Biochemist: The target is a helicase-associated domain-containing protein from Prevotellaceae, possibly a single domain of it.

Target sequence: MATVNETKWLTKYQQLKDYVEQHHQLPDKKKVENRGLLNWWKYNKKLAKLDKLSEEKLRMLQELSDSRIIKSDKKALFL

Starting antibody Fv, numbered sequentially along each chain: VH: QVQLVQSGAEVKKPGASVKVSCKAFGYTFTYYHIHWVRQAPGQGLEWVGWINPYRGRTNYAQKFQGRVTMTRDTSISTAYMELSRLRSDDTAVYYCARATVLNFLFRIWGQGTMVTVSS VL: DIQMTQSPSSVSASVGDRVTIACRASESIDDELNWYQQRPGKAPQLLIYAASRLESGVPSRFSGSGSGTDFTLTINSLQPEDFATYYCQQDDSSSVTFGGGTKLEIK

Folding the sequences together gives this model.
Amino acid sequence: MATVNETKWLTKYQQLKDYVEQHHQLPDKKKVENRGLLNWWKYNKKLAKLDKLSEEKLRMLQELSDSRIIKSDKKALFL
Amino acid sequence: QVQLVQSGAEVKKPGASVKVSCKAFGYTFTYYHIHWVRQAPGQGLEWVGWINPYRGRTNYAQKFQGRVTMTRDTSISTAYMELSRLRSDDTAVYYCARATVLNFLFRIWGQGTMVTVSS
Amino acid sequence: DIQMTQSPSSVSASVGDRVTIACRASESIDDELNWYQQRPGKAPQLLIYAASRLESGVPSRFSGSGSGTDFTLTINSLQPEDFATYYCQQDDSSSVTFGGGTKLEIK
């Protein structure tokens, strides 16, 4: 059973997941339209530094980050 | 207690390969990155790359691309770094360190593994 | 890649002195800068994260400041155990960059 705060977190997580599935990258900090998702990502970064992010949420964000394309993937795609 | 324990010192000849291990204790291994950082004698810290043990995804510093391979065995909570085509300037202490995907903040380090490359 | 320039490369000081170490990033990293201390023969240890936050167990004589590109580590009233090498490190990207280090030596 999800609390209101857990439901808000899951809603943002799904929005970020949809973004990464569409763009294959985390939101670019140089684009104004990405500000809300980027701020939410930075909020979770802060919680993790303070050891205040649950292991379940950490696992979810790790899986999400693992799904993006990084520079080494782009190199392999062009070979 | 959260801990990273590395394999012992290695002596190699130029052209060989070395594989260093890093065994994790006291936490869920697949929930954190393992980073590798090396330090040549009398020199600074040099980042080699990371592995995400969940699916084994890696990211390597450009300098090491093509020569380094990072792997893991989740059944024994162990990460590995293999460096091939060794040369004398690969002589260094190699550290593993734990970080989250969110922050490359290194609170937990292995004890280091000395790799000496000499003819 | 973000380059980290650390200065000075070495400094000689006496017990009780105040020392300031600088670190500059090649582009803005907001407050995503960490400081490490490394004693001879040991792995690095985290001192400060998020530019200015003191890691648990680190003495209050250590402080960090800065944001954007320019960062400073200050050690007040040096103790004998503070003679070590200090590294800054950025964590604002998918890669990691360390500064070149500052060796703090006893005068």
């Amino acid at each position: 059973m999800a609390t209101v705060n857990e439901t808000k977190w899951l809603t943002k997580y799904q929005q970020l997941k949809d973004y990464v599935e569409q763009h294959h990258q985390l939101p670019d900090k140089k684009k104004v339209e990405n500000r809300g998702l980027l701020n939410w990502w930075k909020y979770n970064k802060k919680l993790a530094k303070l050891d205040k992010l649950s292991e379940e949420k950490l696992r979810m964000l790790q899986e999400l980050s693992d799904s993006r394309i990084i520079k080494s993937d782009k190199k392999a795609l062009f070979l | 207690q959260v801990q990273l324990v590395q394999s012992g010192a290695e002596v190699k000849k130029p052209g060989a390969s070395v594989k260093v291990s890093c065994k994790a204790f006291g936490y869920t291994f697949t929930y954190y990155h393992i980073h590798w950082v090396r330090q040549a004698p009398g020199q600074g810290l040099e980042w080699v790359g990371w592995i995400n043990p969940y699916r084994g995804r890696t990211n390597y510093a450009q300098k090491f691309q093509g020569r380094v391979t990072m792997t893991r065995d989740t059944s024994i909570s162990t990460a590995y770094m293999e460096l091939s085509r060794l040369r004398s300037d690969d002589t260094a202490v190699y550290y593993c360190a734990r970080a989250t995907v969110l922050n490359f903040l290194f609170r937990i380090w292995g004890q280091g593994t000395m790799v000496t490359v000499s003819s | 890649d973000i380059q980290m320039t650390q200065s000075p490369s070495s400094v000689s000081a006496s017990v009780g002195d105040r020392v300031t170490i600088a670190c500059r990033a090649s582009e803005s990293i907001d407050d995503e800068l960490n400081w490490y201390q490394q004693r001879p023969g040991k792995a690095p240890q985290l001192l400060i994260y998020a530019a200015s936050r003191l890691e648990s167990g680190v003495p209050s004589r250590f402080s960090g400041s800065g944001s954007g590109t320019d960062f400073t580590l200050t050690i007040n009233s040096l103790q004998p155990e503070d003679f070590a090498t200090y590294y800054c490190q950025q964590d604002d990207s998918s890669s990691v960059t360390f500064g070149g280090g500052t060796k703090l030596e006893i005068k």

Structural biologist: All the structures and binding outcomes we discuss are computed, not measured.

Biochemist: With H: and L: marking the heavy and light chains, and target residues unprefixed, I'm worried L:S28E+L:S94M might wreck binding. Should I be?

Structural biologist: No, it's predicted to enhance it. L:S94 only grazes R68, whereas methionine lies against R68 and I70. L:S28 brushes K29, and its replacement has no steady partner here. H:W50 also gains contact with I70, and L:E32 a salt bridge to K49. Covering hydrophobic I70 plausibly helps, though neither mutation is isolated. This becomes the working design.

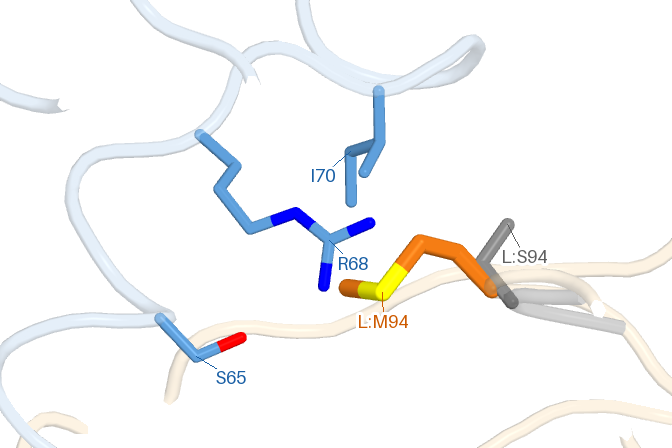
L:S94M is shown near S65, R68 and I70, with the old side chain gray, the new one orange and target residues blue. Dashes in these pictures mark polar contacts in a single prediction; the text counts only contacts that most of the models share.

Biochemist: How does H:T30Y+H:N59L+H:L105E change affinity for the target?

Structural biologist: It's predicted to lower it sharply. Beforehand, H:T30 has a backbone hydrogen bond with Q62, H:N59 rests on I70, and H:L105 skims K49. The variant can't be placed reliably on the target, so there are no new contacts to explain the loss. The working design stays.

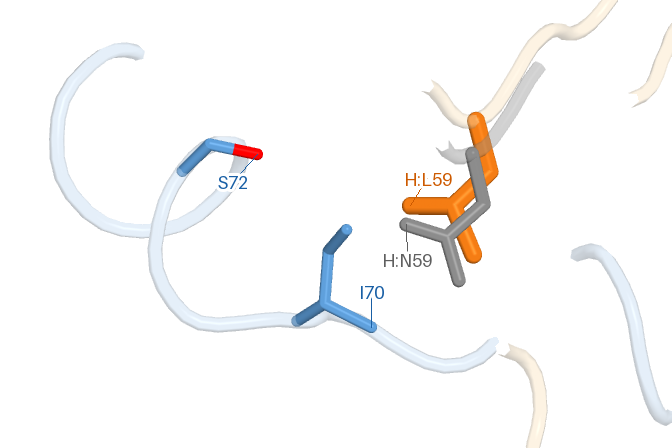
H:N59L is shown with target residues I70 and S72.

Biochemist: Does H:V101H compromise binding relative to the working design?

Structural biologist: No, predicted binding about matches it. In this third heavy-chain loop, histidine keeps valine's contact with Q62 and adds a backbone hydrogen bond there, while L:D91 gains one with K45. But H:T30 loses its bond to Q62, H:T100 leaves L58, and H:L102 leaves A48. Gains and losses may cancel, and valine stays.

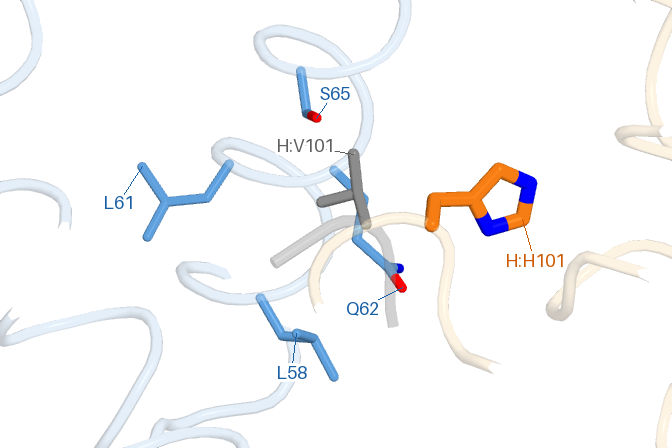
H:V101H is shown with L58, L61, Q62 and S65.

Biochemist: Should I worry that H:T100L might wreck binding?

Structural biologist: No, the prediction is stronger binding. Threonine sits against L58, while leucine meets Q62, a helical turn along. Its neighbours H:V101 and H:L102 gain backbone hydrogen bonds with Q62, although H:T30 loses its own and H:Y31 leaves E55 and R59. The benefit may lie in how the loop settles against the helix, more than in leucine itself. The mutation is kept.

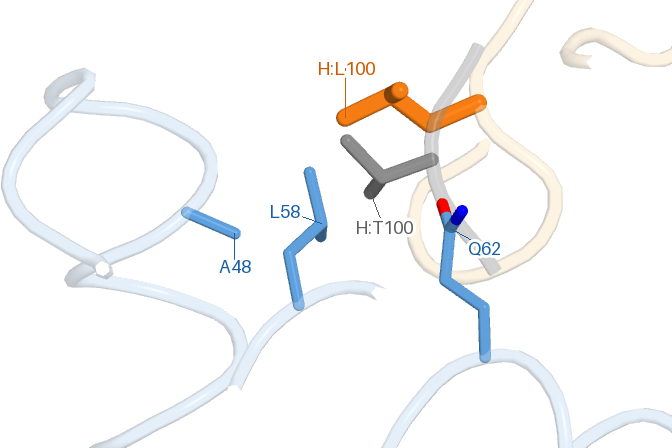
H:T100L is shown with A48, L58 and Q62.

Biochemist: What does H:R55N+H:V101H do to affinity?

Structural biologist: It's expected to leave it about unchanged. H:R55 hardly reaches D66, so little seems lost when asparagine finds no partner. Histidine preserves valine's contacts with Q62, adds a backbone hydrogen bond with S65, and touches and hydrogen-bonds D66. H:R57 stops packing against D66, so this may just exchange partners. Neither mutation is kept.

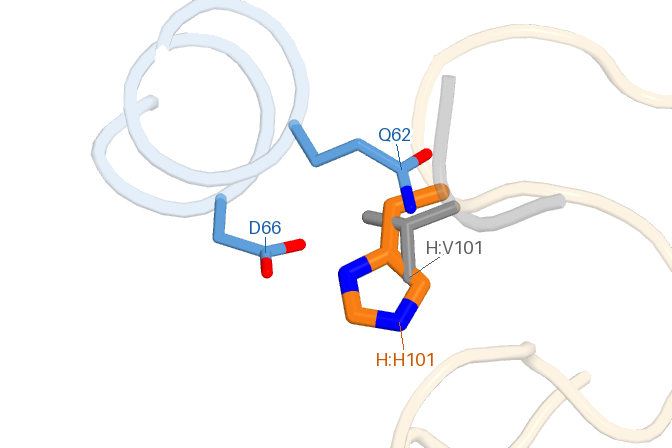
H:V101H is shown with Q62 and D66.

Biochemist: Does H:N52R+H:V101H compromise binding?

Structural biologist: No, modelled binding is about level. At H:52, a hydrogen bond to D66 becomes a salt bridge, with packing against Q62 and D66. At H:101, contact moves from Q62 to L58. H:R57 loses its own salt bridge to D66, and H:L102 gains L58 but loses W41. These look like offsetting trades, and the working design stands.

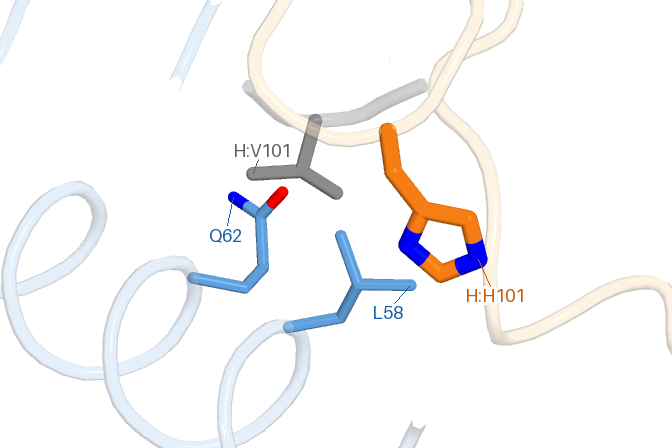
H:V101H is shown with L58 and Q62, the old binder laid onto the new pose.

Biochemist: I'm worried L:I29V+L:R53I+L:M94L might hurt binding. Should I be?

Structural biologist: Yes, binding is predicted to worsen. L:29 loses a faint contact with K42, L:53 trades packing against L50 for a glancing touch on K46, and L:94 keeps R68 but swaps I70 for I69. The antibody shifts, bringing H:H33 onto Q62 and D66, while H:R57 loses its salt bridges to D66 and D73 and its bond to the R68 backbone. Dislodging that arginine may be the cost, but no single mutation can be blamed. All are dropped.

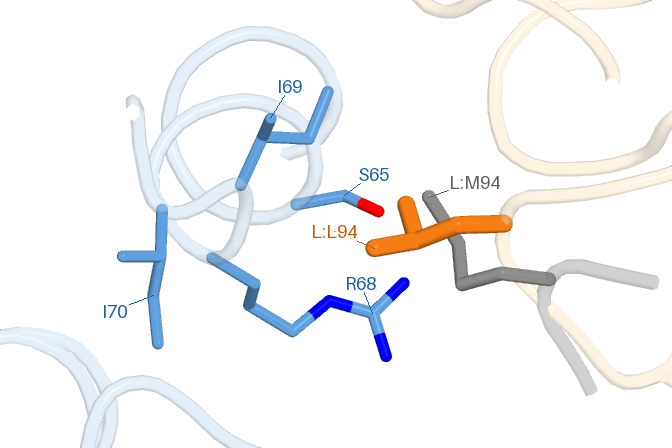
L:M94L is shown with S65, R68, I69 and I70.

Biochemist: How does H:N52R+L:R53I+L:E55Q change affinity?

Structural biologist: It raises the predicted affinity. H:R52 replaces asparagine's hydrogen bond to D66 with a salt bridge, taking over from H:R57. Isoleucine at L:53 rests on L50 as arginine did, and L:55 has no steady target contact before or after. H:L102 gains L58, and H:Q65 reaches K75.

A neutral, hydrophobic side chain may suit L50 and its lysine neighbours better than arginine does. Still, H:N52R and L:R53I each appear in an earlier variant that brings no gain, so context seems to matter. The whole set joins the working design.

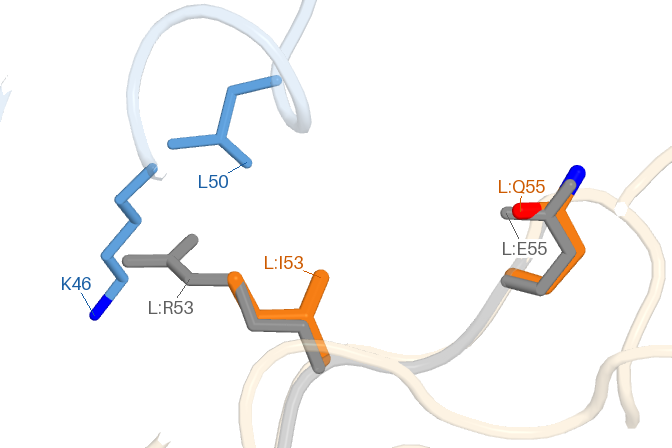
L:R53I and L:E55Q are shown with K46 and L50.

Biochemist: Does H:L100G+H:N103D compromise binding relative to that design?

Structural biologist: No, it's a predicted improvement. By now H:L100 only brushes L58 and Q62, and glycine makes no lasting contact. Aspartate at H:103 stays against K49 but gives up asparagine's packing and hydrogen bond with K45. L:E32 gains a salt bridge to K42 and contact with K45, and H:R52 settles against D66, though L:D30 loses a salt bridge to R35. Glycine may let the loop relax, and negative charge should suit the nearby lysines, but I can't separate the effects. Both are carried forward.

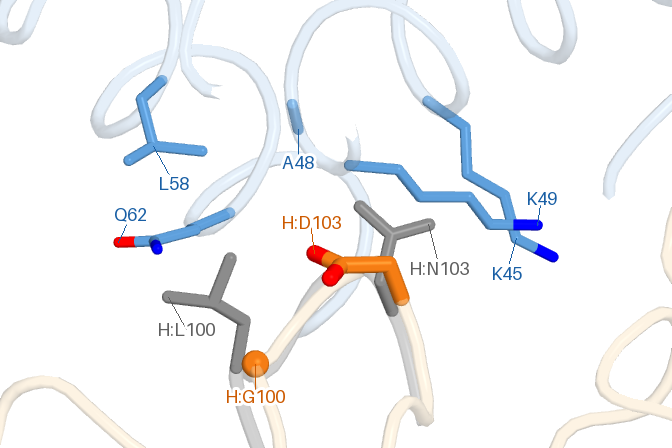
H:N103D and H:L100G are shown with K45, A48, K49, L58 and Q62.

Biochemist: Should I be concerned about H:R57I+L:I53W?

Structural biologist: Yes, binding is predicted to worsen greatly. H:R57 hydrogen-bonds to the backbone of D66 and R68, lies against I70 and pairs with D73. Isoleucine touches D66, I69 and I70, but its side chain can't make those polar links. H:W50 and H:N59 also lose I70. Tryptophan at L:53 keeps L50 and adds K46. Losing the arginine seems the likelier cause, though tryptophan may contribute. Neither is kept.

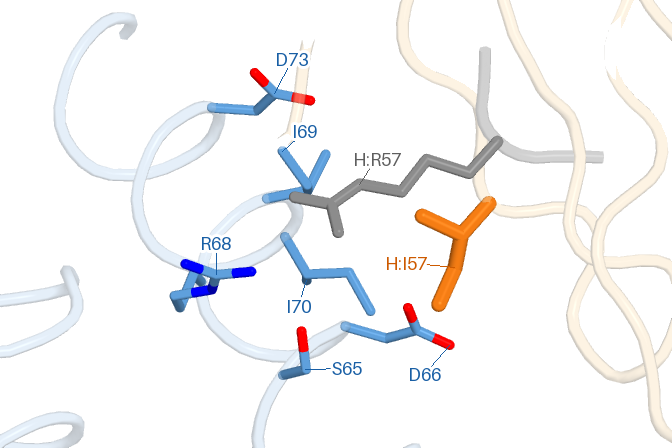
H:R57I is shown with D66, R68, I69, I70 and D73.

Biochemist: How does L:E27L+L:D91Y affect affinity?

Structural biologist: The computed affinity falls steeply. In the working design, L:E27 forms a salt bridge with K29, while L:D91 pairs with K49 and has a backbone hydrogen bond with K45. The variant yields no trustworthy arrangement, so I can only infer that removing acids opposite lysines is costly. It's set aside.

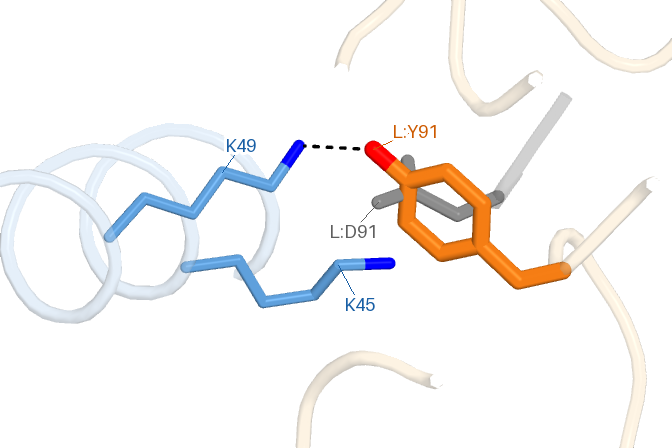
L:D91Y is shown with K45 and K49.

Biochemist: Does L:Y49H compromise binding?

Structural biologist: Yes, severely, according to the prediction. This framework tyrosine lies across target K49 and L50. Histidine keeps only K49, and L:E32 stops packing against K45. The smaller, more polar ring probably covers L50 poorly, although the contact changes look modest for so large a drop. Tyrosine stays.

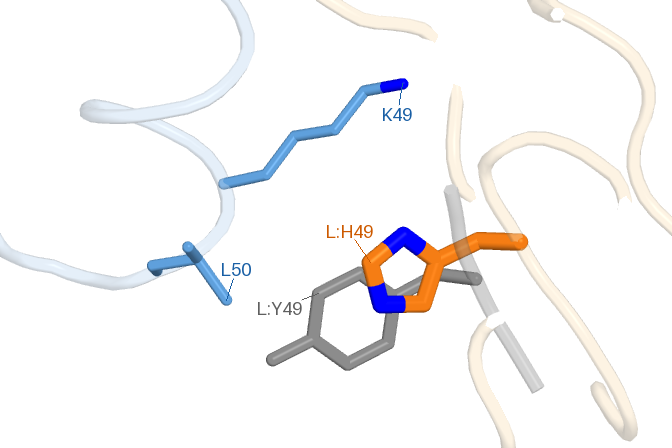
L:Y49H is shown with target K49 and L50.

Biochemist: I'm worried L:D91G+L:D92T might wreck binding. Should I be?

Structural biologist: Yes, much weaker binding is expected. In the third light-chain loop, L:D91 engages K45 and K49, and L:D92 forms salt bridges with K29 and K42. Neither replacement holds a steady contact. The heavy chain gains R59 but loses packing at D66, L58 and K49. This again suggests the lysines need acidic partners, without showing which aspartate matters more. Both aspartates remain.

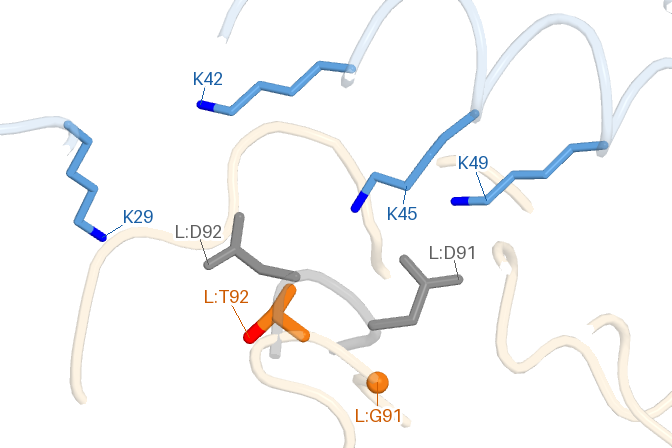
L:D92T and L:D91G are shown with K29, K42, K45 and K49.

Biochemist: How does H:R57T+H:V101N change affinity?

Structural biologist: It's predicted to lower it a great deal. Threonine merely touches I69, in place of arginine's network with D66, R68, I70 and D73. Asparagine exchanges valine's packing against Q62 for contact with L58, a hydrogen bond to R59 and a backbone one with Q62. The antibody moves, taking H:W50 and H:N59 off I70 and H:L102 off W41. That fits an anchoring role for H:R57, though it isn't changed alone. The working design stays.

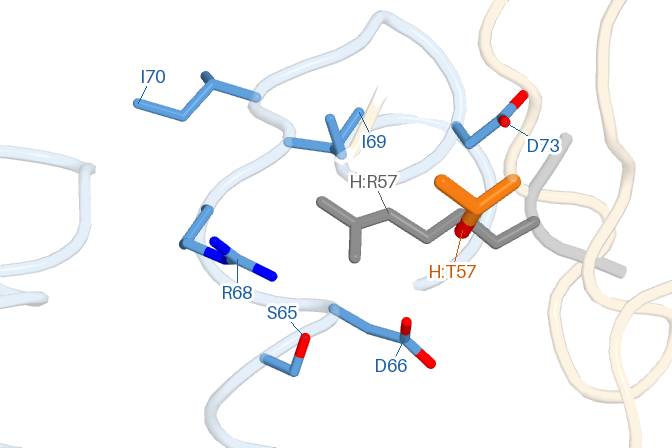
H:R57T is shown with D66, R68, I69, I70 and D73.

Biochemist: Does H:D103L+L:D91Y compromise binding relative to the working design?

Structural biologist: Yes, predicted binding is far poorer. Both aspartates meet K49, H:D103 by packing and L:D91 through a salt bridge. Removing their charge may leave that lysine poorly matched, but the variant's placement is too uncertain to read new contacts from. It isn't kept.

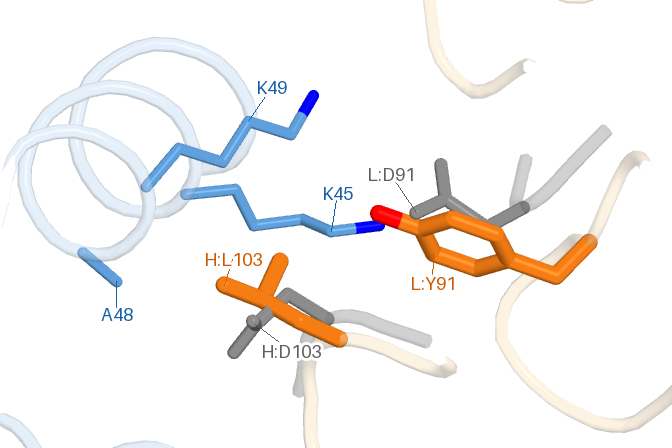
H:D103L and L:D91Y are shown with K45, A48 and K49.

Biochemist: Which design comes out best overall?

Structural biologist: The one carrying H:N52R+H:T100G+H:N103D+L:S28E+L:R53I+L:E55Q+L:S94M. Its predicted binding is far better than the starting antibody's, and its interface is modelled with confidence.

Its sequence is: VH: QVQLVQSGAEVKKPGASVKVSCKAFGYTFTYYHIHWVRQAPGQGLEWVGWIRPYRGRTNYAQKFQGRVTMTRDTSISTAYMELSRLRSDDTAVYYCARAGVLDFLFRIWGQGTMVTVSS VL: DIQMTQSPSSVSASVGDRVTIACRASEEIDDELNWYQQRPGKAPQLLIYAASILQSGVPSRFSGSGSGTDFTLTINSLQPEDFATYYCQQDDSMSVTFGGGTKLEIK

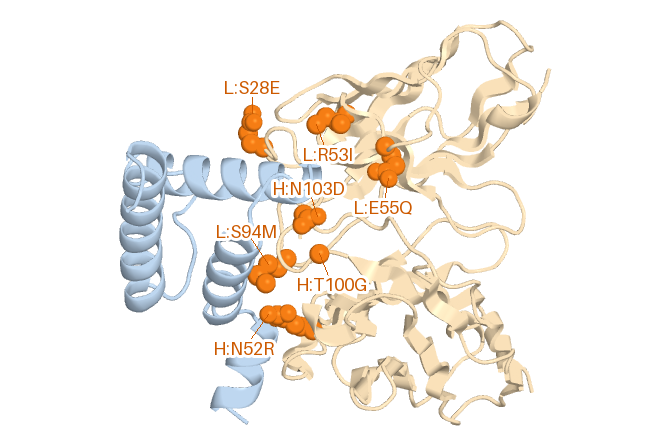
The whole final complex is shown with the target pale blue, the binder pale orange and side chains that differ from the start as orange spheres.

Biochemist: So what does this target want from a binder?

Structural biologist: The predictions favor acids facing its lysines: L:E27 at K29, L:D92 at K29 and K42, L:D30 and L:E32 around K42 and K45, L:D31 at K46, and L:D91 and H:D103 at K49. At the target's acidic patch they favor arginines, with H:R52 on D66 and H:R57 reaching D73 and the nearby backbone.

They also favor hydrophobic cover: H:L102 against W41, L58 and L61, L:Y49 and L:I53 over L50, and H:W50 and L:M94 on I70. H:101 tolerates histidine as well as valine, and H:100 can do without a side chain, at least alongside H:D103.

They argue against stripping the light chain's acids, swapping L:Y49 for histidine, or giving H:57 a shorter, uncharged side chain, though only the tyrosine warning rests on a lone mutation. New contacts elsewhere don't appear to make up for losing these anchors.